A binder for this site on an SCP2 domain-containing protein from Actinomycetes had to cover a mostly helical, largely nonpolar surface, in which methionines, alanines and other aliphatic residues lay among a few charged side chains. The chemical problem was to fit that surface closely while accommodating its charges. All structures and effects described here were computed, and none was measured by experiment.

Target sequence: MTTPVLSPEWMQTYGELWNNTEATRQGLKKLSMVIEYRLAEDESRAGQIQVVLGEVVRAGAPADGVKPEFVLTANTDTWQRLGLGELPAAKAMVTREVKFRGPMAVAMANLPSLEAAMKMMGQIDGTDWSV

Starting design, a minibinder of 74 residues: NNLSYEELLALGEEVVEETGSIPILYIYEFLKYAIELKENQGEFLDEETKEMIEEIIKYARIVIQKEAKKLAAQ

This is the structural model for those sequences.
């Protein structure tokens, strides 16, 4: 059985993994924000998490009326390479393979944990990367 | 303190080596990618990318110089 990348079900699994991963849960324990991931090929394919003091407290489709602090947009090949650790997140952001909208200083202050968050995308068994 | 990019990269490498800090290593690598892109493709980059690169370099310079000052005080 496969689960489409960034689907509500996929995002729930991602949030559970985040909460059980020290690099994200503990590494970001001072961070509270809404993070949204988008597919460049189809922007209706977006997933959102709400992080409160490092813990994902909501994961699923973008919530109505909620403005995310971080928005990351990339095609499925890029998301897959990030998840497999084949593309460093910093390089992807600089080259615009991942289009980032949000406070850059906050992203840079938290890079190790955000890199871990990107690599978690490759740790979800049965991900359907097709668009 | 307006170090050249070459001087800033050398300082960043030294700070990473002396501290062994993973967060600083990531900032140094982000700086390295940003400078490389600016120097290799500069005028061909769109304005949003140019602004992002300058923001990255500005932040990395602050962090690296702050850490270097702390090391000098030890």
């Amino acid at each position: 059985m496969t689960t489409p990348v960034l689907s509500p079900e996929w995002m729930q699994t991602y949030g559970e993994l985040w909460n059980n991963t020290e690099a994200t849960r503990q590494g970001l324990k001072k961070l509270s924000m809404v993070i949204e991931y988008r597919l460049a090929e189809d922007e209706s394919r977006a997933g959102q998490i709400q992080v409160v003091l490092g813990e994902v407290v909501r994961a699923g489709a973008p919530a109505d009326g909620v403005k995310p602090e971080f928005v990351l947009t990339a095609n499925t090949d890029t998301w897959q390479r990030l998840g497999l650790g084949e593309l460093p997140a910093a390089k992807a952001m600089v080259t615009r393979e991942v289009k980032f909208r949000g406070p850059m200083a906050v992203a840079m202050a938290n890079l190790p944990s955000l890199e871990a968050a990107m690599k978690m995308m490759g740790q979800i068994d049965g991900t359907d990367w097709s668009v | 303190n307006n170090l050249s990019y070459e001087e800033l990269l050398a300082l960043g490498e030294e700070v990473v080596e002396e501290t062994g800090s993973i967060p600083i290593l990531y900032i140094y690598e982000f700086l390295k990618y940003a400078i490389e892109l600016k120097e290799n493709q500069g005028e061909f980059l769109d304005e949003e990318t140019k602004e992002m690169i300058e923001e990255i370099i500005k932040y990395a310079r602050i962090v690296i110089q702050k850490e270097a000052k702390k090391l000098a005080a030890q």

The binder met the target through its second and third helices. Each step was made on the current lead, the best design up to that point, and compared with it. Every replacement is in the binder.

Step 1 was p.Glu55Asp, in the third helix, where the glutamate lay against target Met104. In this variant, the predicted bond with the target was weaker than in the current lead, still the starting design. No reliable pose emerged, so the cause was uncertain, though the shorter aspartate may have offered less hydrocarbon to the methionine.

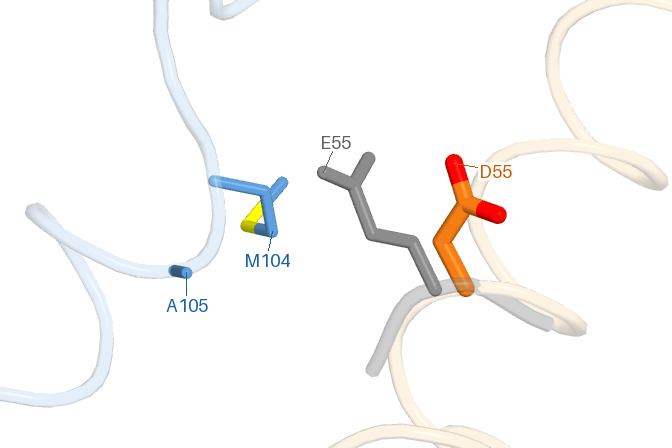
The p.Glu55Asp site with target Met104 and Ala105, showing the old side chain in gray, the new one in orange and target residues in blue. Dashes in these pictures mark polar contacts in a single prediction; the text goes by what most predictions agree on, which may be fewer bonds.

Step 2, p.Ala60Val, changed a third-helix alanine that only grazed target Met108. With valine, predicted binding came out weaker than for the current lead. The new residue made no consistent contact with the target, and its β-branched side chain may have suited the helix less well.

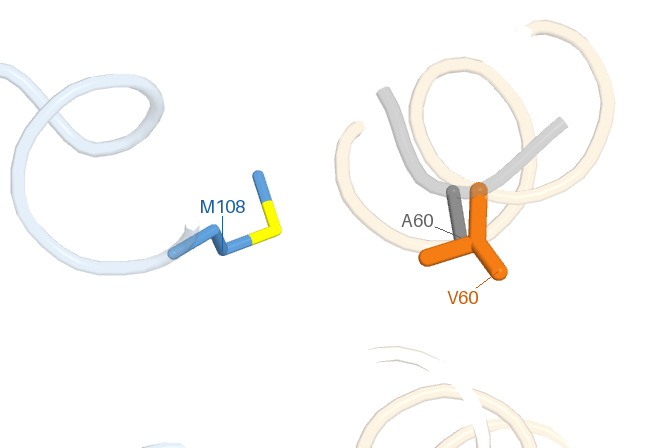
The p.Ala60Val site with target Met108.

Step 3 was p.Phe30Met, in the second helix. The phenylalanine sat amid target Ala90, Met93, Val94, Met104, Met108 and Leu111. The predicted effect was that binding became much stronger, and the variant became the current lead. Met30 touched Ala90, Met108 and Leu111, while binder Tyr26 gained a hydrogen bond to target Glu115. Since the residue now reached less of the target, fit seemed to matter more than coverage: a flexible chain may have settled where a rigid ring could not.

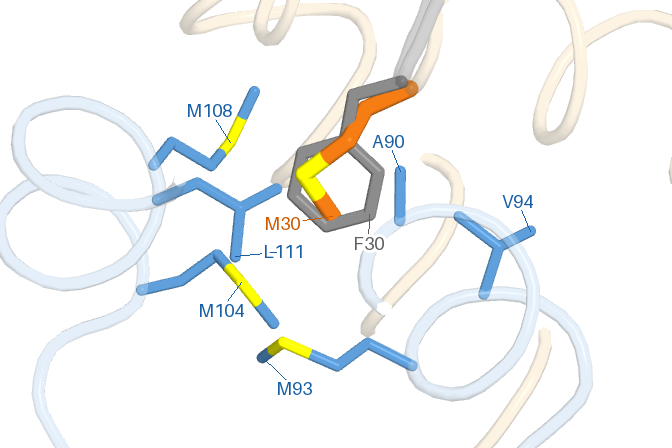
The p.Phe30Met site with target Ala90, Met93, Val94, Met104, Met108 and Leu111.

In step 4, p.Tyr26Ser replaced a second-helix tyrosine that rested on target Leu111, Pro112 and Glu115 and hydrogen-bonded to the last of these. As modeled, it appeared to impair binding. Serine still touched Leu111 and Pro112 but lost Glu115, presumably because it was too short.

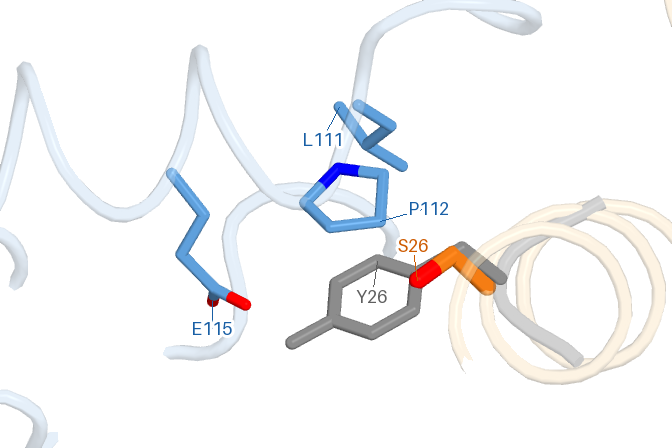
The p.Tyr26Ser site with target Leu111, Pro112 and Glu115.

Step 5, p.Pro23Leu, concerned a second-helix proline that brushed target Ala109 and Pro112. In this variant, the predicted bond was about as strong as in the current lead, which was retained. Leucine packed against both residues, and binder Met30 reached target Met93. However, the Tyr26 hydrogen bond and the contact of binder Ile27 with target Met108 disappeared, so gains and losses may have canceled.

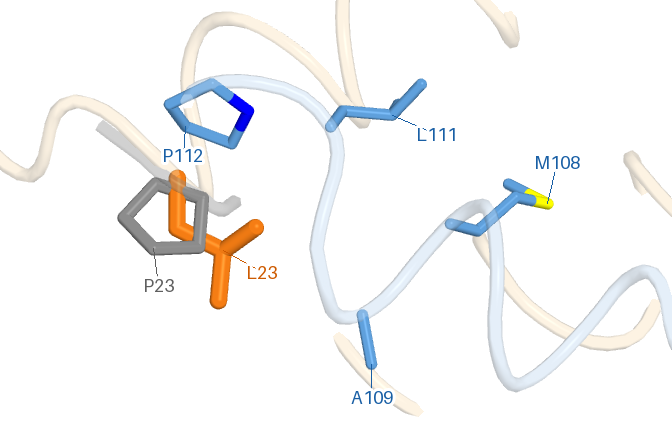
The p.Pro23Leu site with target Met108, Ala109, Leu111 and Pro112.

Step 6 was p.Met30Leu, at the methionine lying against target Ala90, Met108 and Leu111. With leucine, computed binding came out much weaker than for the current lead. Leu30 kept those partners and added Val94, but the binder lost the Tyr26 hydrogen bond, the Ile27 contact with target Met108 and the Met52 contact with target Arg96. A branched side chain may have held the surrounding surfaces slightly apart.

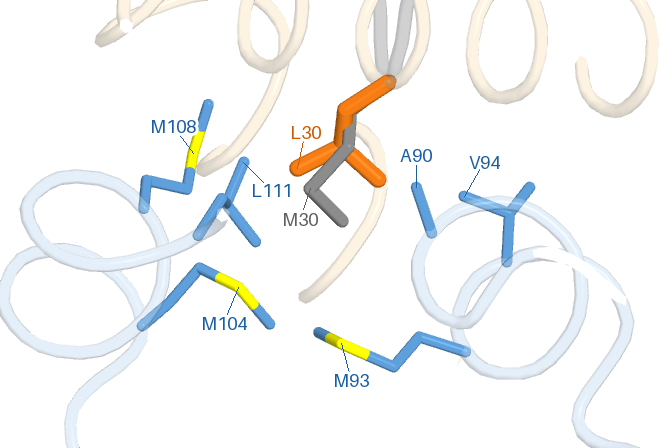
The p.Met30Leu site with target Ala90, Met93, Val94, Met104, Met108 and Leu111.

Step 7, p.Tyr59Asn, exchanged a third-helix ring that covered target Ala105 and Met108. The predicted effect was that binding became stronger, and this variant became the current lead, carrying Met30 and Asn59. Asparagine kept both partners. Elsewhere, binder Met30 reached target Met93 and binder Ala34 reached target Val94, although the Tyr26 hydrogen bond was lost. A small shift in how the helices sat may have been responsible.

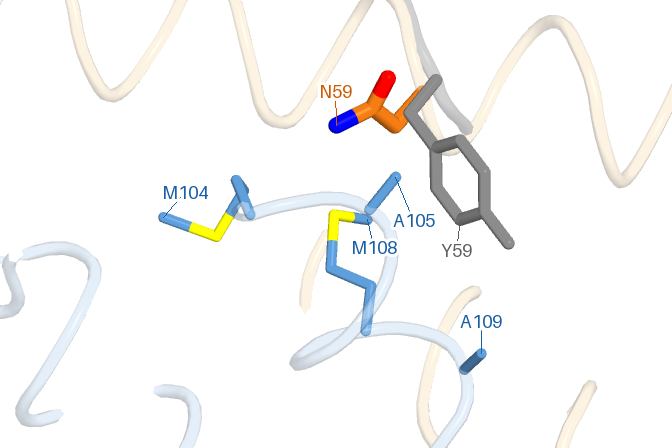
The p.Tyr59Asn site with target Met104, Ala105, Met108 and Ala109.

Step 8 applied p.Tyr26Ser to this lead, in which the tyrosine touched target Leu111, Pro112 and Glu115 without a hydrogen bond. In the model, it appeared to impair binding. Serine again lost Glu115, which suggested that the ring's packing had value of its own.

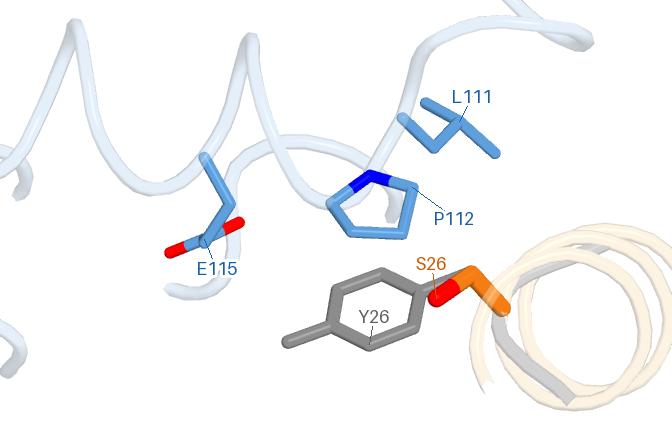
The p.Tyr26Ser site in the Asn59 background, with target Leu111, Pro112 and Glu115.

Step 9 was p.Pro23Gln, where the proline now only skimmed target Pro112. In this variant, the predicted bond was weaker than in the current lead. Glutamine packed on Pro112, and binder Glu48 gained contact with target Arg96. These additions did not explain the decline, though a polar amide may have been poorly suited to a nonpolar neighbor.

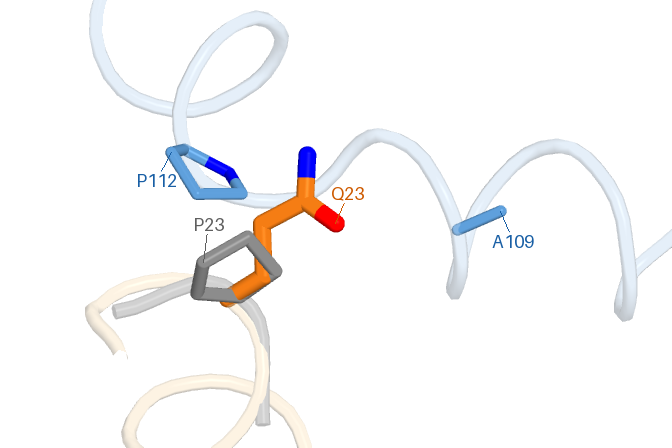
The p.Pro23Gln site with target Ala109 and Pro112.

Step 10 applied p.Pro23Leu to the same proline at the edge of target Pro112. With leucine, predicted binding came out about equal to the current lead, which stayed in place. Leu23 lay against Ala109 and Pro112, but this peripheral packing apparently added little by itself.

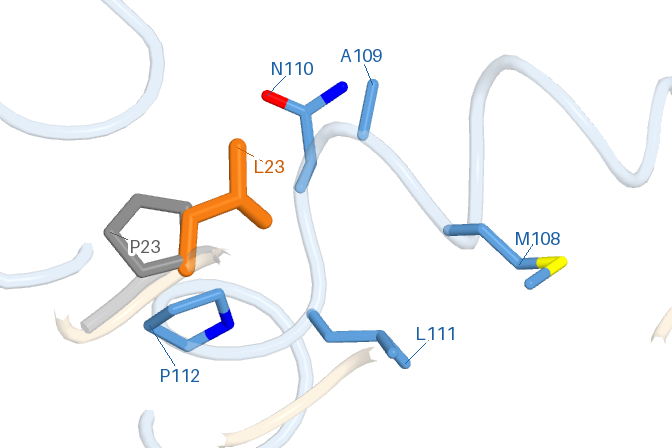
The p.Pro23Leu site in the Asn59 background, with target Met108, Ala109, Asn110, Leu111 and Pro112.

Step 11, p.Tyr26Asp, changed the tyrosine spanning target Leu111, Pro112 and Glu115. The expected effect was that binding became much weaker. Aspartate retained only Leu111, and binder Ala34 left target Val94. Beyond removing the ring, it placed a negative charge near Glu115, and repulsion could explain why it fared worse than serine.

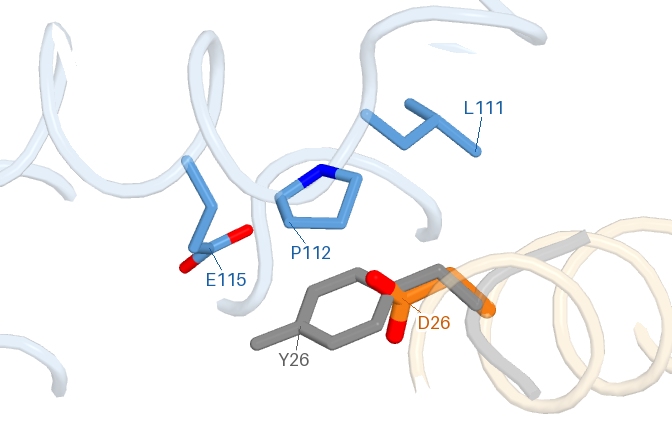
The p.Tyr26Asp site with target Leu111, Pro112 and Glu115.

Step 12 was p.Met52Trp, at a third-helix methionine touching target Met93, Arg96 and Met104. As modeled, it appeared to leave binding essentially unaffected, and it was not carried forward. Tryptophan added Val94, Phe100 and a hydrogen bond to the Met93 backbone, while binder Tyr26 regained its hydrogen bond and Glu48 touched target Arg96. In exchange, binder Met30 lost target Met93, and binder Ala34 and Leu37 lost target Val94. The large ring seemed to win its contacts at the second helix's expense.

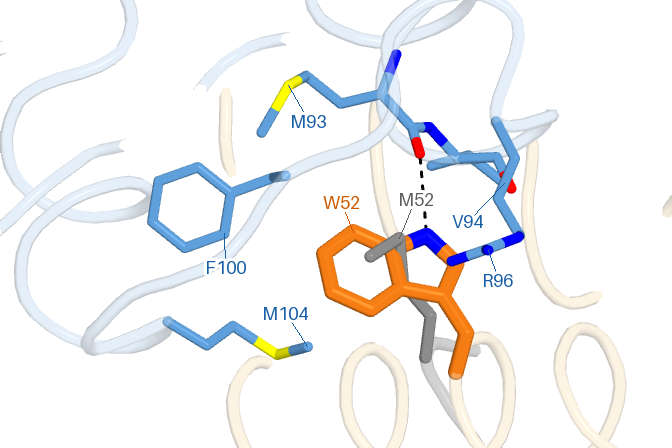
The p.Met52Trp site with target Met93, Val94, Arg96, Phe100 and Met104.

Step 13, p.Asn59Ala, altered the asparagine resting on target Ala105 and Met108. In this variant, the predicted bond was much weaker than in the current lead. Alanine kept both partners and the Tyr26 hydrogen bond returned, but the Met30 and Ala34 contacts gained in step 7 vanished. Small size alone evidently had not been asparagine's advantage, and the contacts did not explain so large a drop.

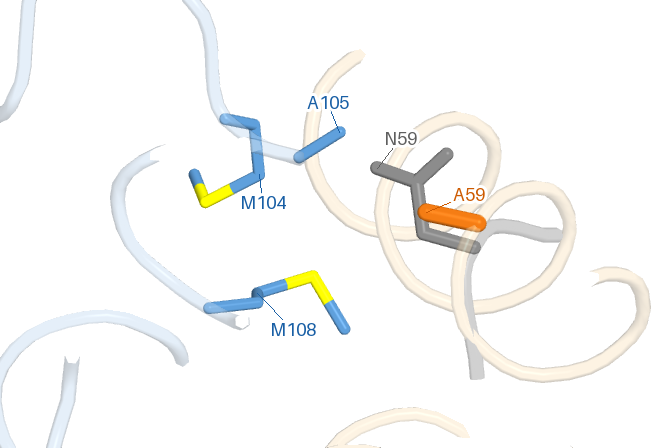
The p.Asn59Ala site with target Met104, Ala105 and Met108.

Step 14 combined p.Tyr26Ala+p.Ile27Leu+p.Tyr33Ser along the second helix. Tyr26 had touched target Leu111, Pro112 and Glu115, Ile27 had touched Met108, and Tyr33 had covered Ala90, Lys91 and Val94. With these replacements, computed binding came out weaker than for the current lead. Ala26 lost Glu115, Leu27 kept Met108, Ser33 kept only Val94, and binder Ala34 lost Val94. Removing both rings plausibly cost packing, but no single replacement could be blamed.

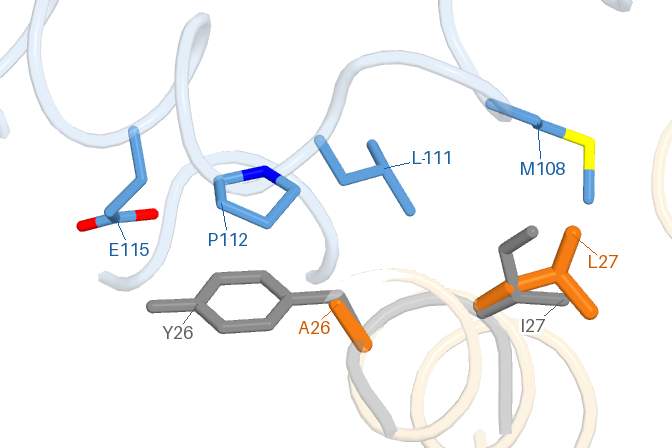
The p.Tyr26Ala and p.Ile27Leu sites with target Met108, Leu111, Pro112 and Glu115.

Step 15 combined p.Pro23Leu+p.Leu37Trp+p.Asn59Tyr. The proline had grazed target Pro112, the second-helix leucine had touched Val94 and Thr95, and the asparagine had rested on Ala105 and Met108. The predicted effect was that binding became stronger, and all three replacements entered the current lead. Leu23 packed on Ala109 and Pro112, while Trp37 and Tyr59 kept their predecessors' partners. Binder Glu48 gained contact with target Arg96, and binder Ile27 lost target Met108. Broader coverage by tryptophan was a possible reason, but it was never tested alone, and the replacements may have depended on one another.

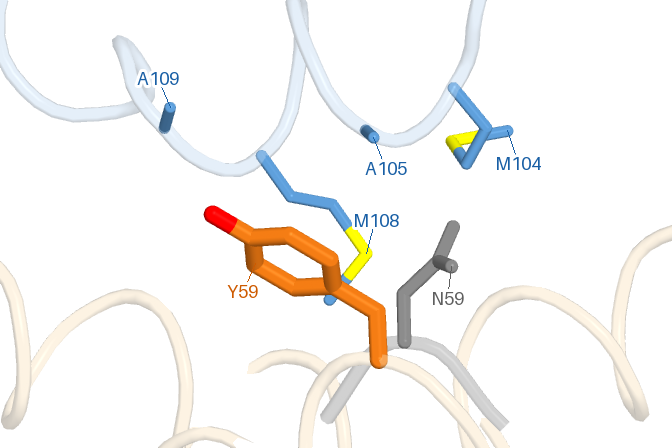
The p.Asn59Tyr site with target Met104, Ala105, Met108 and Ala109.

Step 16 combined p.Tyr26Arg+p.Glu48His+p.Met52Phe. Tyr26 had lain on target Leu111, Pro112 and Glu115, third-helix Glu48 had formed a salt bridge with Arg96, and Met52 had touched Met93, Val94, Arg96 and Met104. In the model, the combination appeared to impair binding. Arg26 kept Leu111 and Pro112 and formed a salt bridge with Glu115, whereas His48 had no stable target contact. Phe52 traded Val94 for Phe100, and binder Ile56 picked up Val94. The new ion pair may not have repaid the lost one, though the individual effects could not be separated.

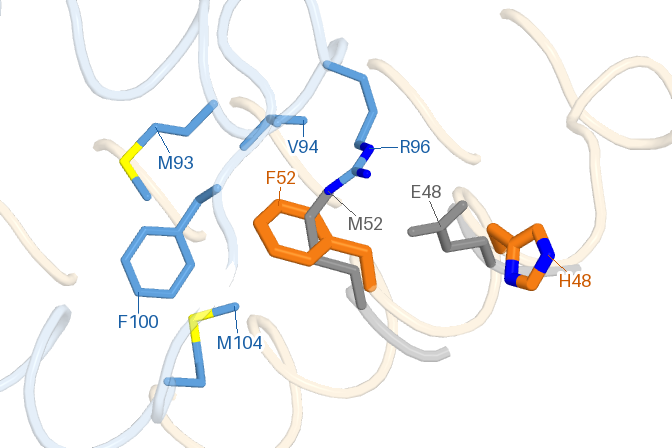
The p.Met52Phe and p.Glu48His sites with target Met93, Val94, Arg96, Phe100 and Met104.

Step 17 was p.Met30Lys, at a methionine now surrounded by target Ala90, Met93, Val94, Met108 and Leu111. In this variant, the predicted bond was much weaker than in the current lead. The complex could not be placed with confidence. Lysine is also unbranched and flexible, so burying its charge was the probable difficulty.

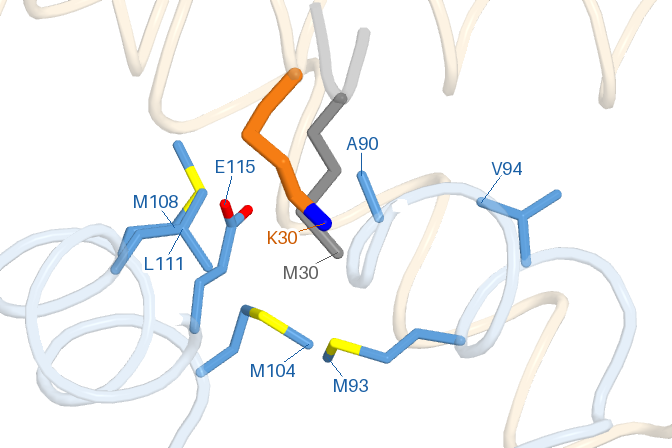
The p.Met30Lys site with target Ala90, Met93, Val94, Met104, Met108, Leu111 and Glu115.

Step 18, p.Ala34Ile, changed a second-helix alanine that lay against target Val94. With isoleucine, predicted binding came out much weaker than for the current lead. Ile34 still touched Val94, while binder Tyr59 gained target Ala109 and binder Leu23 lost target Pro112. These distant changes suggested that the extra bulk had tilted the binder.

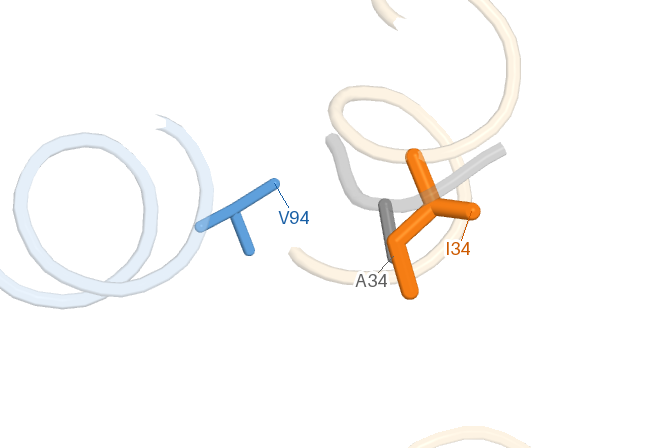
The p.Ala34Ile site with target Val94.

The best design overall came from step 15 and differed from the start by p.Pro23Leu+p.Phe30Met+p.Leu37Trp, with position 59 back at tyrosine. Its interface was modeled with confidence, and its predicted binding was much stronger than that of the starting design.

Final sequence: NNLSYEELLALGEEVVEETGSILILYIYEMLKYAIEWKENQGEFLDEETKEMIEEIIKYARIVIQKEAKKLAAQ

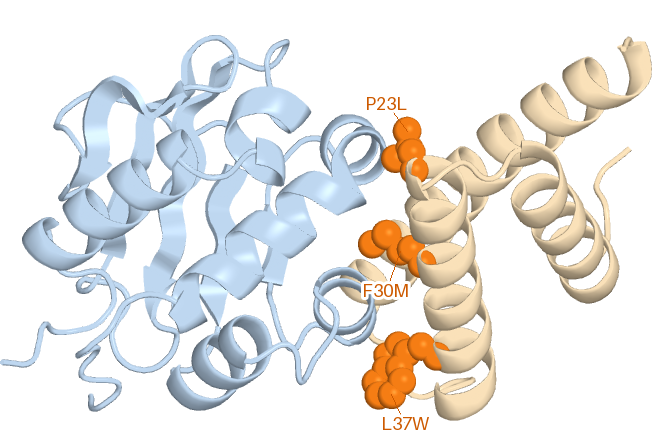
The whole final complex, with the target in pale blue, the binder in pale orange and side chains that differ from the start as orange spheres.

For this target, the predictions favored a flexible, unbranched, uncharged side chain at binder position 30, where methionine fitted among target Ala90, Met93, Val94, Met108 and Leu111 far better than phenylalanine, leucine or lysine. Around it they favored tyrosine at 26 over target Leu111, Pro112 and Glu115, and small alanine at 34 against Val94. Binder Tyr33, Trp37 and the salt bridge from Glu48 to target Arg96 belonged to the best design, although these positions were varied only in combinations.

On the binder's third helix, Met52, Glu55 and Ile56 covered target Met104, and tryptophan at 52 brought no net gain. Position 59, over target Ala105 and Met108, accepted asparagine or tyrosine depending on the background, and position 23 tolerated leucine. The predictions disfavored short or acidic residues at 26, glutamine at 23, aspartate at 55, alanine at 59, and β-branched bulk at 34 or 60. Throughout, they rewarded a close fit to the nonpolar surface more reliably than an added contact or hydrogen bond.